Researcher: The site on this bacterial YcfA-like protein mixes glutamates and lysines with exposed backbone, across helices, strands and loops. Water already serves such groups well, so what can a nanobody offer them instead?

The target is: MDKRLLRLDSRKVIKILEKEGFKLSRKKGSHFQYVGYVKGQKMRVTVIVNQKRFAPKTLKSMIEQSGLSEREWLELMDE

The starting nanobody, numbered sequentially along its chain, is: DVQLQASGGGSVQAGGSLRLSCVASQNISDLNLIGWYRQVPGSQRERVALIFKGKPKYAGSVEGRFTISRDNAKNSIYLQMNNLKPEDSAVYYCRATYWGAYWGQGTQVTVSS

Folding the sequences together gives this model.
């Protein structure tokens, strides 16, 4: 996993999802579910808010849930 | 489900100007990110200009020469390209995001020296 992704906090993750057009669909406590469509498929990403950092496994899981590649996440960071 | 129609490409001599237009089928005030990208055959598509949360950003190679803008009343996104260079020759695509990403068809820009 690219080191730049390991530095993401919750605000930056949410901004990446918002840039791709994902929208907040549900809140359950600190768990916010964002919904969007990637390649015609509905994707649901759960973000634990107020996190300064994520474990690498958690970040990888969010990227997988989004249906986007690591490269696409890096591009959205720089936008 | 957002439809984007790009136009305004063409051939121009170096130093000239073109304005690209992109009309959206949906109210552009609802879109999260709007932008222009370009691609030369054999290369990856590159970001040229975008607007996110009302703030424009530009690729360094076009800054000061290109201006992205929007007209909510005409449901349109524009790219004003001034002082064009042969290196700006590419197919230009508009992009918008709304529950995911949508792309317009390309419009060819050709700048001859």

Modeller: Every structure here, and every gain, loss or tie, is a computed estimate rather than a measurement. Initially the binder's CDR1 and CDR2 loops meet the target between Lys15 and Lys23, CDR3 forms backbone hydrogen bonds with target Glu20, Gly21 and Tyr37, and the framework reaches target Glu79.

Researcher: Take binder Lys53→Pro with Tyr98→Arg. Lys53 forms a salt bridge with target Glu18, and Tyr98 rests against target Lys23. Favourable or unfavourable for binding?

Modeller: Very unfavourable, by prediction, with no reliable pose. Proline cannot keep the salt bridge, and arginine puts positive charge near a lysine. Either could be responsible.

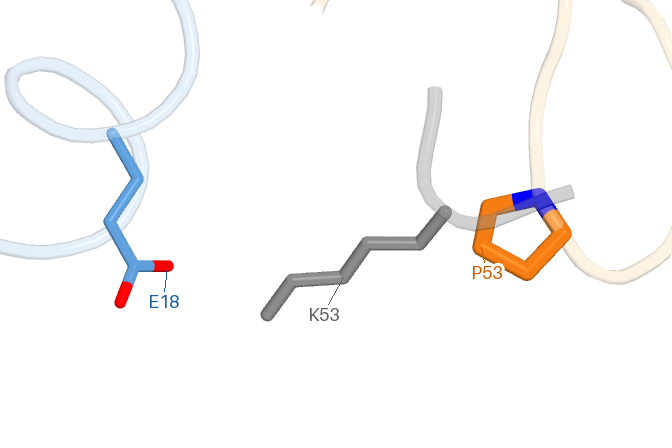
Lys53→Pro overlaid on the earlier pose near target Glu18, with the old side chain gray, the new one orange and target residues blue. Throughout, dashed lines are the polar contacts of just the one model drawn; a bond that most other predictions lack is treated as absent in the text.

Researcher: Binder Ala101 in CDR3 just grazes target Glu20 and Tyr37. Does Ala101→Lys weaken or strengthen binding?

Modeller: It weakens predicted binding greatly, and the placement becomes uncertain. Lysine near a glutamate sounds attractive, so the contacts don't explain this. Perhaps these surroundings accommodate it poorly.

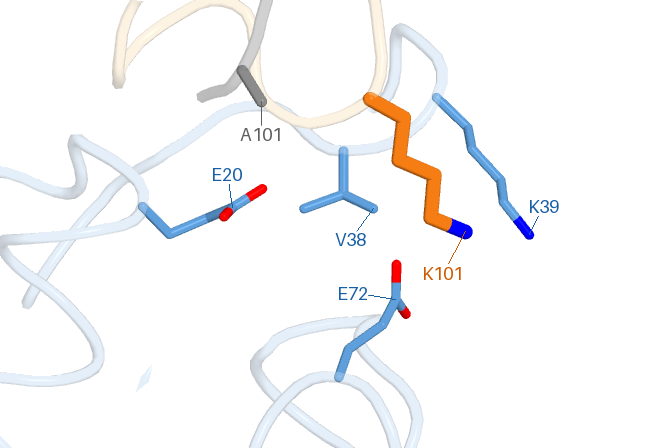
Ala101→Lys overlaid on the earlier pose, with target Glu20, Val38, Lys39 and Glu72.

Researcher: Binder Asn32 touches target Gly21 and hydrogen-bonds to Lys23, while binder Phe52 lies across target Lys15, Glu18 and Lys19. With Asn32→Val and Phe52→Leu, is binding up, down or flat?

Modeller: Far down in the model, without a trustworthy pose. Valine lacks the hydrogen-bonding amide and leucine lacks the broad ring, but this pair cannot separate those losses.

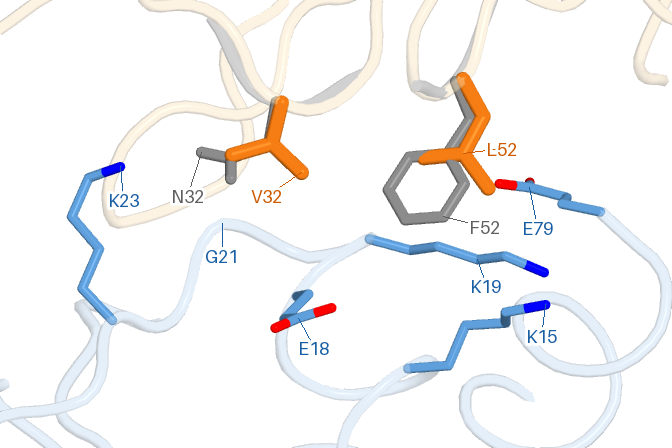
Asn32→Val and Phe52→Leu overlaid on the earlier pose, with target Lys15, Glu18, Lys19, Gly21 and Lys23.

Researcher: Next are binder Asn32→Lys, Thr97→Gly and Gly100→Gln. Asn32 bonds to target Lys23, Thr97 bonds to the backbone of target Lys19 and touches Glu20, and Gly100 pairs backbone to backbone with that glutamate. Is this deleterious?

Modeller: Yes, severely so in the prediction, which settles on no clear arrangement. Like charges may meet at target Lys23, and glycine removes the threonine's packing, though no single substitution can be blamed.

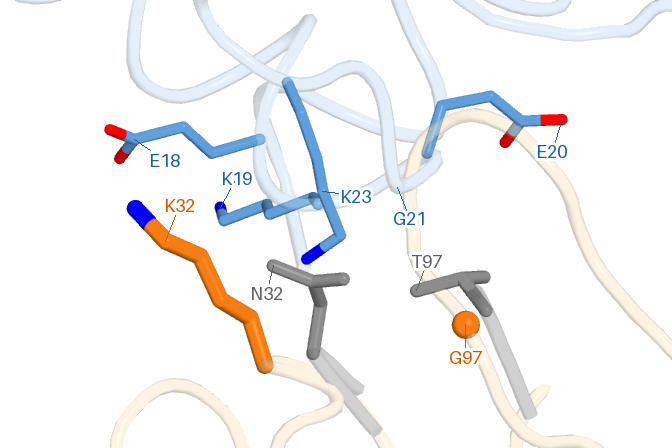
Asn32→Lys and Thr97→Gly overlaid on the earlier pose, with target Glu18 through Gly21 and Lys23.

Researcher: Consider binder Asp30→Glu, Asn32→His and Gly100→Leu. Asp30 brushes target Lys23, Asn32 bonds to it, and Gly100 bonds to target Glu20. Which binds more strongly, this candidate or the starting design?

Modeller: The starting design, by a wide predicted margin. The candidate has no dependable pose. All three side chains grow, so crowding is plausible.

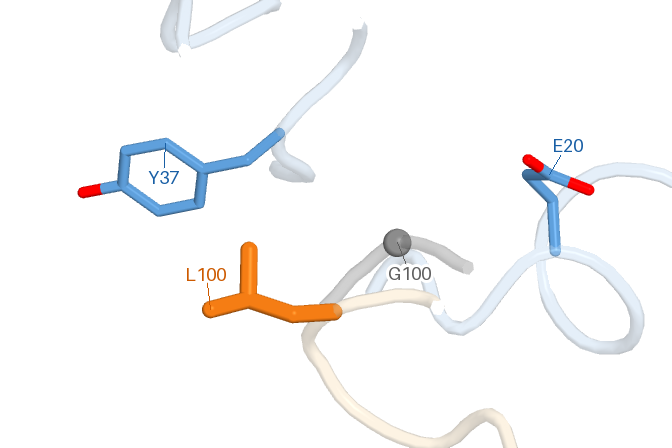
Gly100→Leu overlaid on the earlier pose, with target Glu20 and Tyr37.

Researcher: What about Gly100→Ser alone, at that same backbone contact with target Glu20? Favourable or unfavourable?

Modeller: Favourable in the prediction, making this the best design so far. Ser100 trades the Glu20 bond for one to the backbone of target Tyr37, and also leans on that residue. Binder Asn32 gains a bond to the backbone of target Glu18. A small polar residue probably fits here and helps seat the loop.

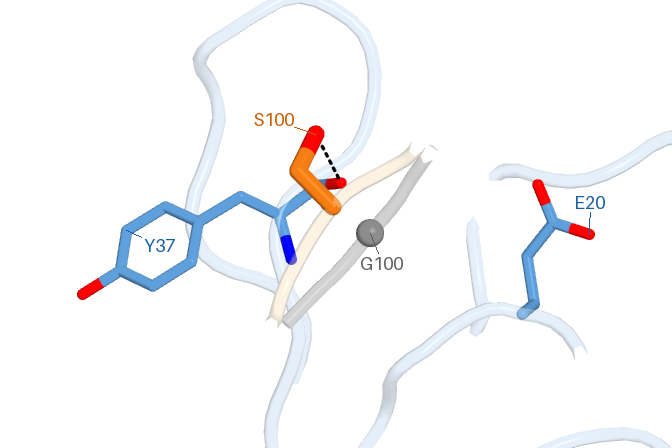
Gly100→Ser with target Glu20 and Tyr37.

Researcher: With Ser100 kept, binder Leu33 touches target Lys19, and binder Lys57 touches target Glu79. Do Leu33→Ala and Lys57→Gly weaken or strengthen binding?

Modeller: Neither; predicted binding is about steady, and the pair is not kept. Ala33 still reaches target Lys19, Gly57 has no lasting contact, and binder Gln44 now meets target Arg71. Neither long side chain seems essential, although opposing effects could cancel.

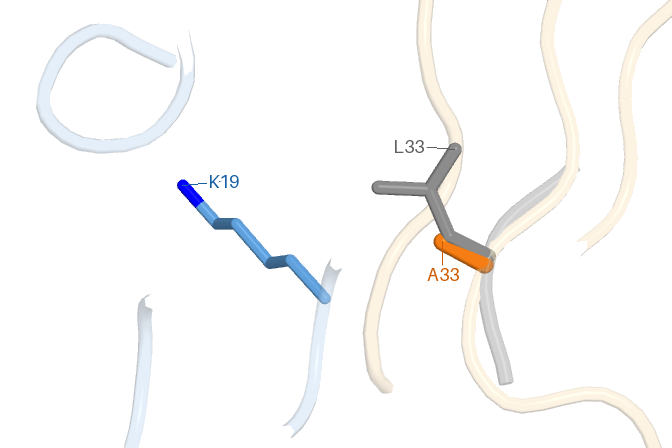
Leu33→Ala with target Lys19.

Researcher: Ala101→Lys comes up again, now beside Ser100, where the binder's alanine only skims target Glu20. Up, down or flat?

Modeller: Sharply down, as computed, with no credible pose. The neighbouring serine is evidently not enough to accommodate this lysine.

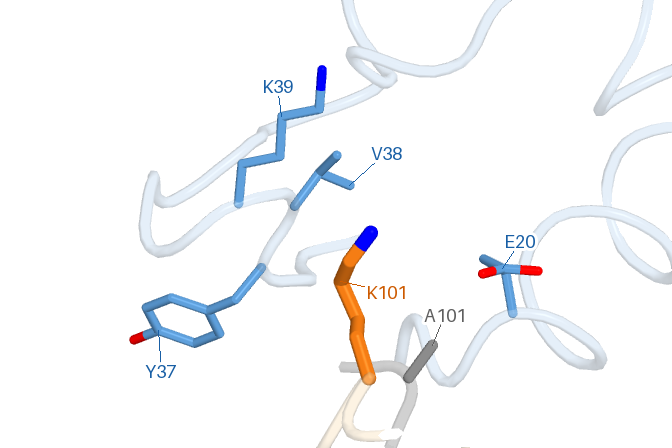
Ala101→Lys overlaid on the earlier pose, with target Glu20, Tyr37, Val38 and Lys39.

Researcher: Then binder Lys57→Asn with Ala101→Met, changing the contact with target Glu79 and the faint one with Glu20. Is that deleterious?

Modeller: Yes, the modelled loss is large and the docking unresolved. Losing Lys57 is tolerated in the earlier glycine candidate, which casts some suspicion on methionine, a long side chain with no charge to offer Glu20. Asparagine could still contribute.

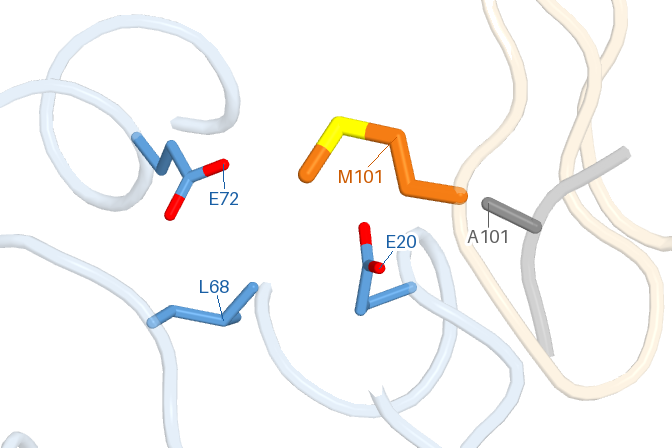
Ala101→Met with target Glu20, Leu68 and Glu72.

Researcher: Binder Tyr98 touches target Lys23. Binder Trp99 covers target Lys23, Val35 and Tyr37 and pairs with the backbones of Gly21 and Tyr37, while Ser100 also bonds to target Tyr37. How does Tyr98→Arg, Trp99→Asp and Ser100→Gly rank against the best design so far?

Modeller: The existing design is expected to bind far more strongly, and the candidate cannot be placed with confidence. It gives up both rings and the helpful serine, probably stripping away the packing that shelters those backbone bonds.

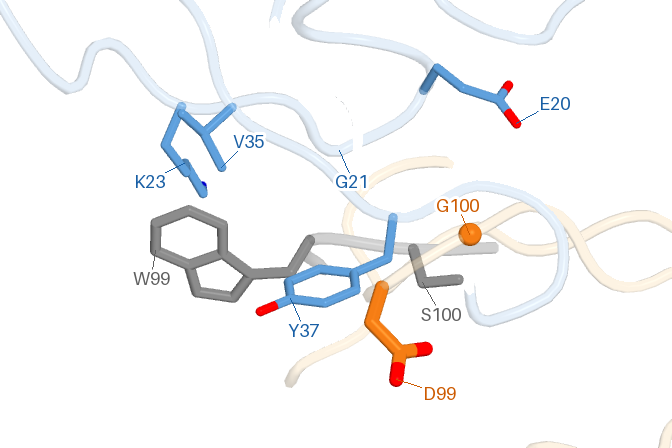
Trp99→Asp and Ser100→Gly with target Glu20, Gly21, Lys23, Val35 and Tyr37.

Researcher: Now binder Phe52→Leu by itself, where the ring spans target Lys15, Glu18 and Lys19. Favourable or unfavourable?

Modeller: Strongly unfavourable in the model. Leu52 hardly reaches target Lys19, and binder Asn32 loses its hold on target Glu18, Gly21 and Lys23. New contacts from binder Arg95 to the target's Lys19 backbone and from Thr97 to Gly21 don't compensate. Lysine and glutamate have hydrocarbon stems, and a flat ring probably covers them better than leucine can.

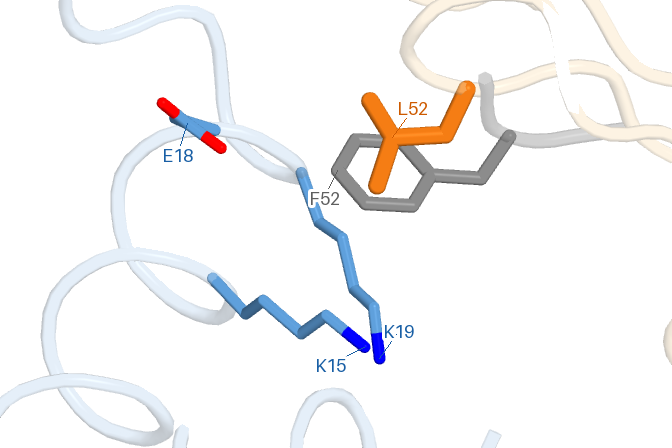
Phe52→Leu with target Lys15, Glu18 and Lys19.

Researcher: Binder Leu33 sits against target Lys19. Does Leu33→Ile weaken or strengthen binding?

Modeller: It weakens it greatly in the prediction, leaving no convincing pose. Since alanine is tolerated in its pair, shape seems to matter more than size. Isoleucine branches next to the backbone, which may disturb CDR1.

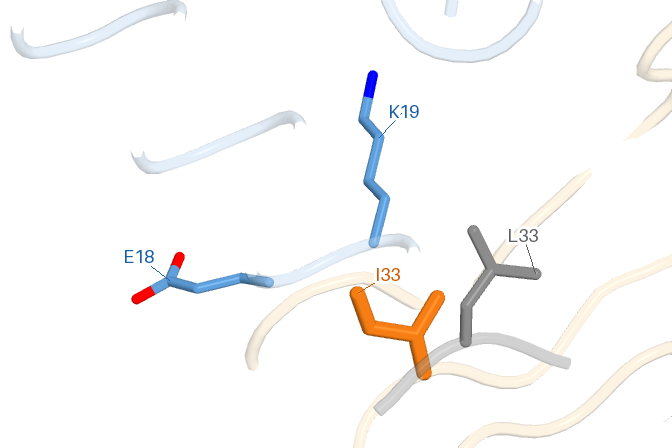
Leu33→Ile with target Glu18 and Lys19.

Researcher: Take binder Phe52→Glu and Tyr98→Arg, replacing the rings on the target's Lys15, Glu18 and Lys19 patch and on its Lys23. Up, down or flat?

Modeller: Heavily down, by prediction, with the pose in doubt. Glutamate might attract the lysines, but it also approaches target Glu18 and sacrifices the ring. The arginine's share is unknown.

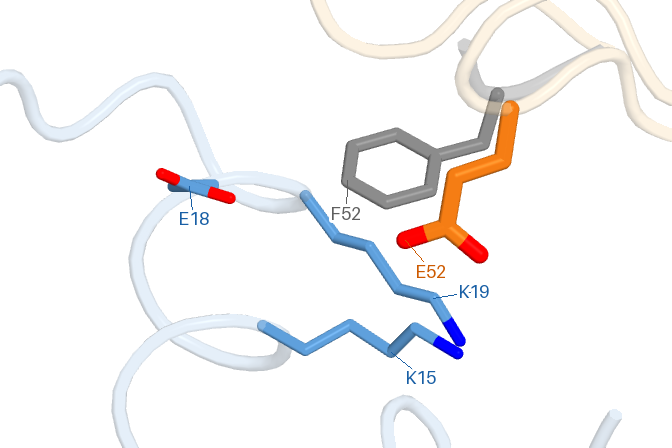
Phe52→Glu overlaid on the earlier pose, with target Lys15, Glu18 and Lys19.

Researcher: Binder Ile28 and Leu31 in CDR1 make no persistent contact with the target. Are Ile28→Val and Leu31→Phe deleterious?

Modeller: No, together they are predicted to be highly advantageous, and this becomes the best design so far. Neither new residue holds the target, yet binder Asn32 gains a bond to the backbone of target Phe22, and binder Arg95 regains a salt bridge with target Glu79 seen in the starting design. Repacking of CDR1 may position the contacting residues better, though the credit belongs to the pair.

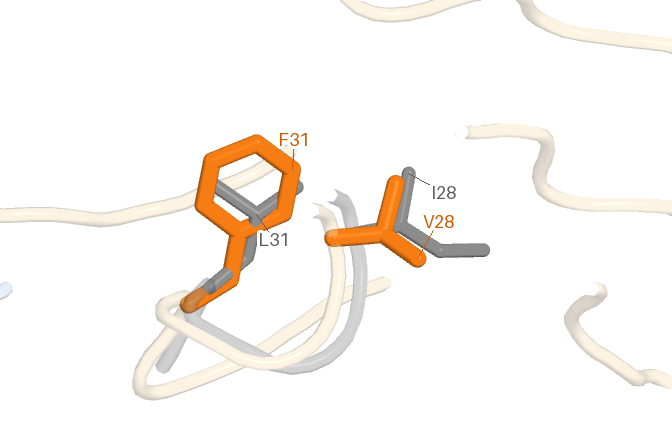
Ile28→Val and Leu31→Phe, with no target residue near enough to be drawn.

Researcher: On that background, binder Leu33 touches target Lys19, and Phe52 touches Glu18 and Lys19. Rank Leu33→Asn with Phe52→Thr against the best design so far.

Modeller: The current design looks far stronger in the model, and the candidate finds no secure pose. Both substitutions are polar, so the hydrophobic cover over target Lys19 is probably lost.

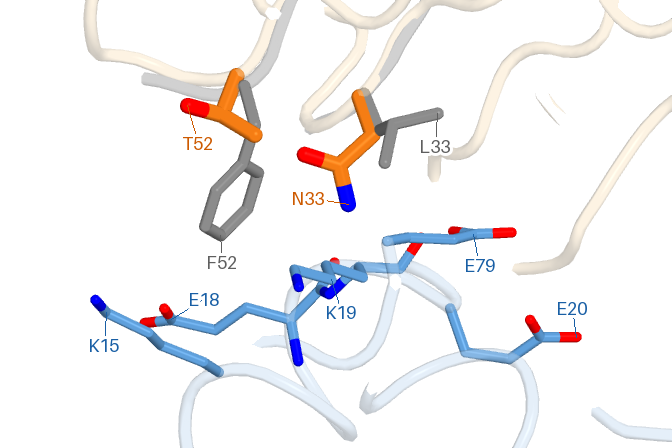
Leu33→Asn and Phe52→Thr overlaid on the earlier pose, with target Lys15, Glu18, Lys19, Glu20 and Glu79.

Researcher: Next, binder Phe52→Trp and Trp99→Lys. Phe52 lies on target Glu18 and Lys19, and Trp99 has its backbone pairing and its packing on target Lys23, Val35 and Tyr37. Favourable or unfavourable?

Modeller: Very unfavourable, as computed, and the binder shifts. Trp52 keeps the phenylalanine's contacts, but Lys99 only brushes target Tyr37. Binder Asn32 lets go of target Gly21, Phe22 and Lys23, while the binder's own Tyr37 meets target Glu75. Losing Trp99 is the likelier cause, though that does not clear Trp52.

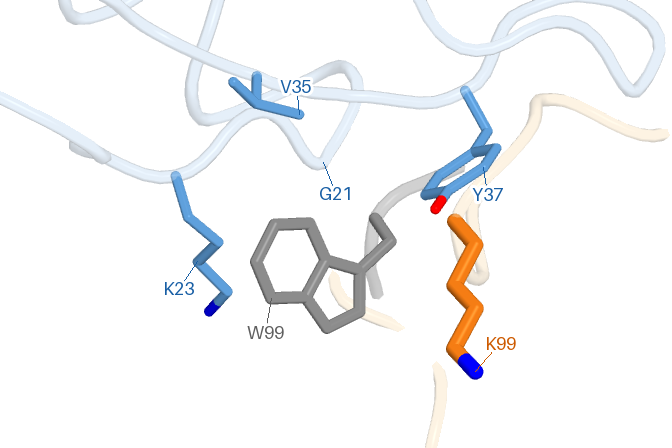
Trp99→Lys with target Gly21, Lys23, Val35 and Tyr37.

Researcher: Binder Ile34 has no stable target contact, Arg95 forms salt bridges with target Glu20 and Glu79, and Ala101 grazes Glu20. Do Ile34→Leu, Arg95→Lys and Ala101→Lys weaken or strengthen binding?

Modeller: They strengthen predicted binding, and all are kept. Leu34 stays off the target, Lys95 pairs with Glu79 alone, and Lys101 packs against Glu20 and takes over its salt bridge. Earlier, Lys101 may have competed with Arg95 for that glutamate, whereas now each lysine has its own partner. That is an inference, since Leu34 and the earlier CDR1 changes could also matter.

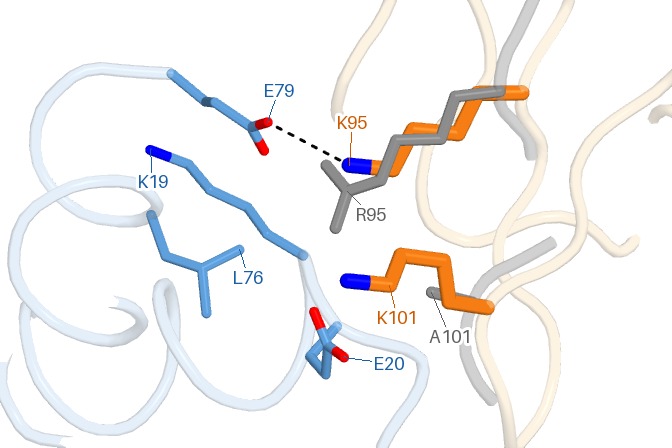
Arg95→Lys and Ala101→Lys with target Lys19, Glu20, Leu76 and Glu79.

Researcher: Which design comes out best overall?

Modeller: That one, carrying Ile28→Val, Leu31→Phe, Ile34→Leu, Arg95→Lys, Gly100→Ser and Ala101→Lys. It is predicted to bind far better than the start, with a confidently modelled interface.

Its sequence is: DVQLQASGGGSVQAGGSLRLSCVASQNVSDFNLLGWYRQVPGSQRERVALIFKGKPKYAGSVEGRFTISRDNAKNSIYLQMNNLKPEDSAVYYCKATYWSKYWGQGTQVTVSS

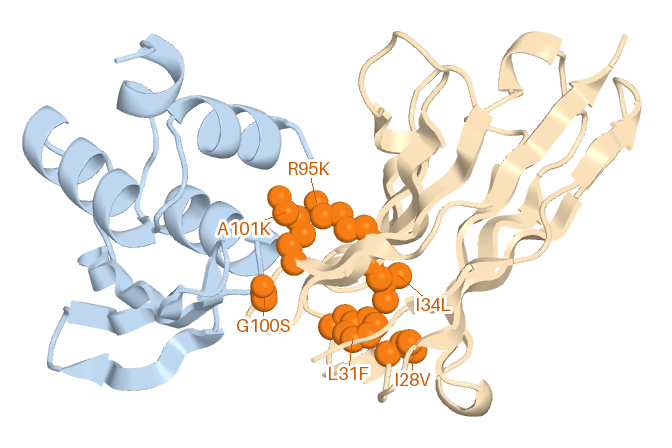
The whole final complex, with the target pale blue, the binder pale orange and side chains that differ from the start as orange spheres.

Researcher: What does this target want from a binder?

Modeller: The predictions favour aromatic cover, hydrogen bonds to exposed backbone and well-spaced positive charges. Binder Phe52 covers target Lys15, Glu18 and Lys19, while Tyr98 and Trp99 lie against target Lys23, the tryptophan extending over Val35 and Tyr37. Small polar residues, binder Asn32, Thr97 and Ser100, bond to the target's backbone, with Asn32 apparently helped by Val28 and Phe31 nearby. Binder Lys53, Lys95 and Lys101 pair with target Glu18, Glu79 and Glu20 respectively.

The predictions disfavour leucine at binder position 52, isoleucine at 33, and lysine added alone at 101 while Arg95 remains. Replacing Asn32, Tyr98 or Trp99, or putting a large residue at 100, also looks risky, though that evidence comes only from combined substitutions.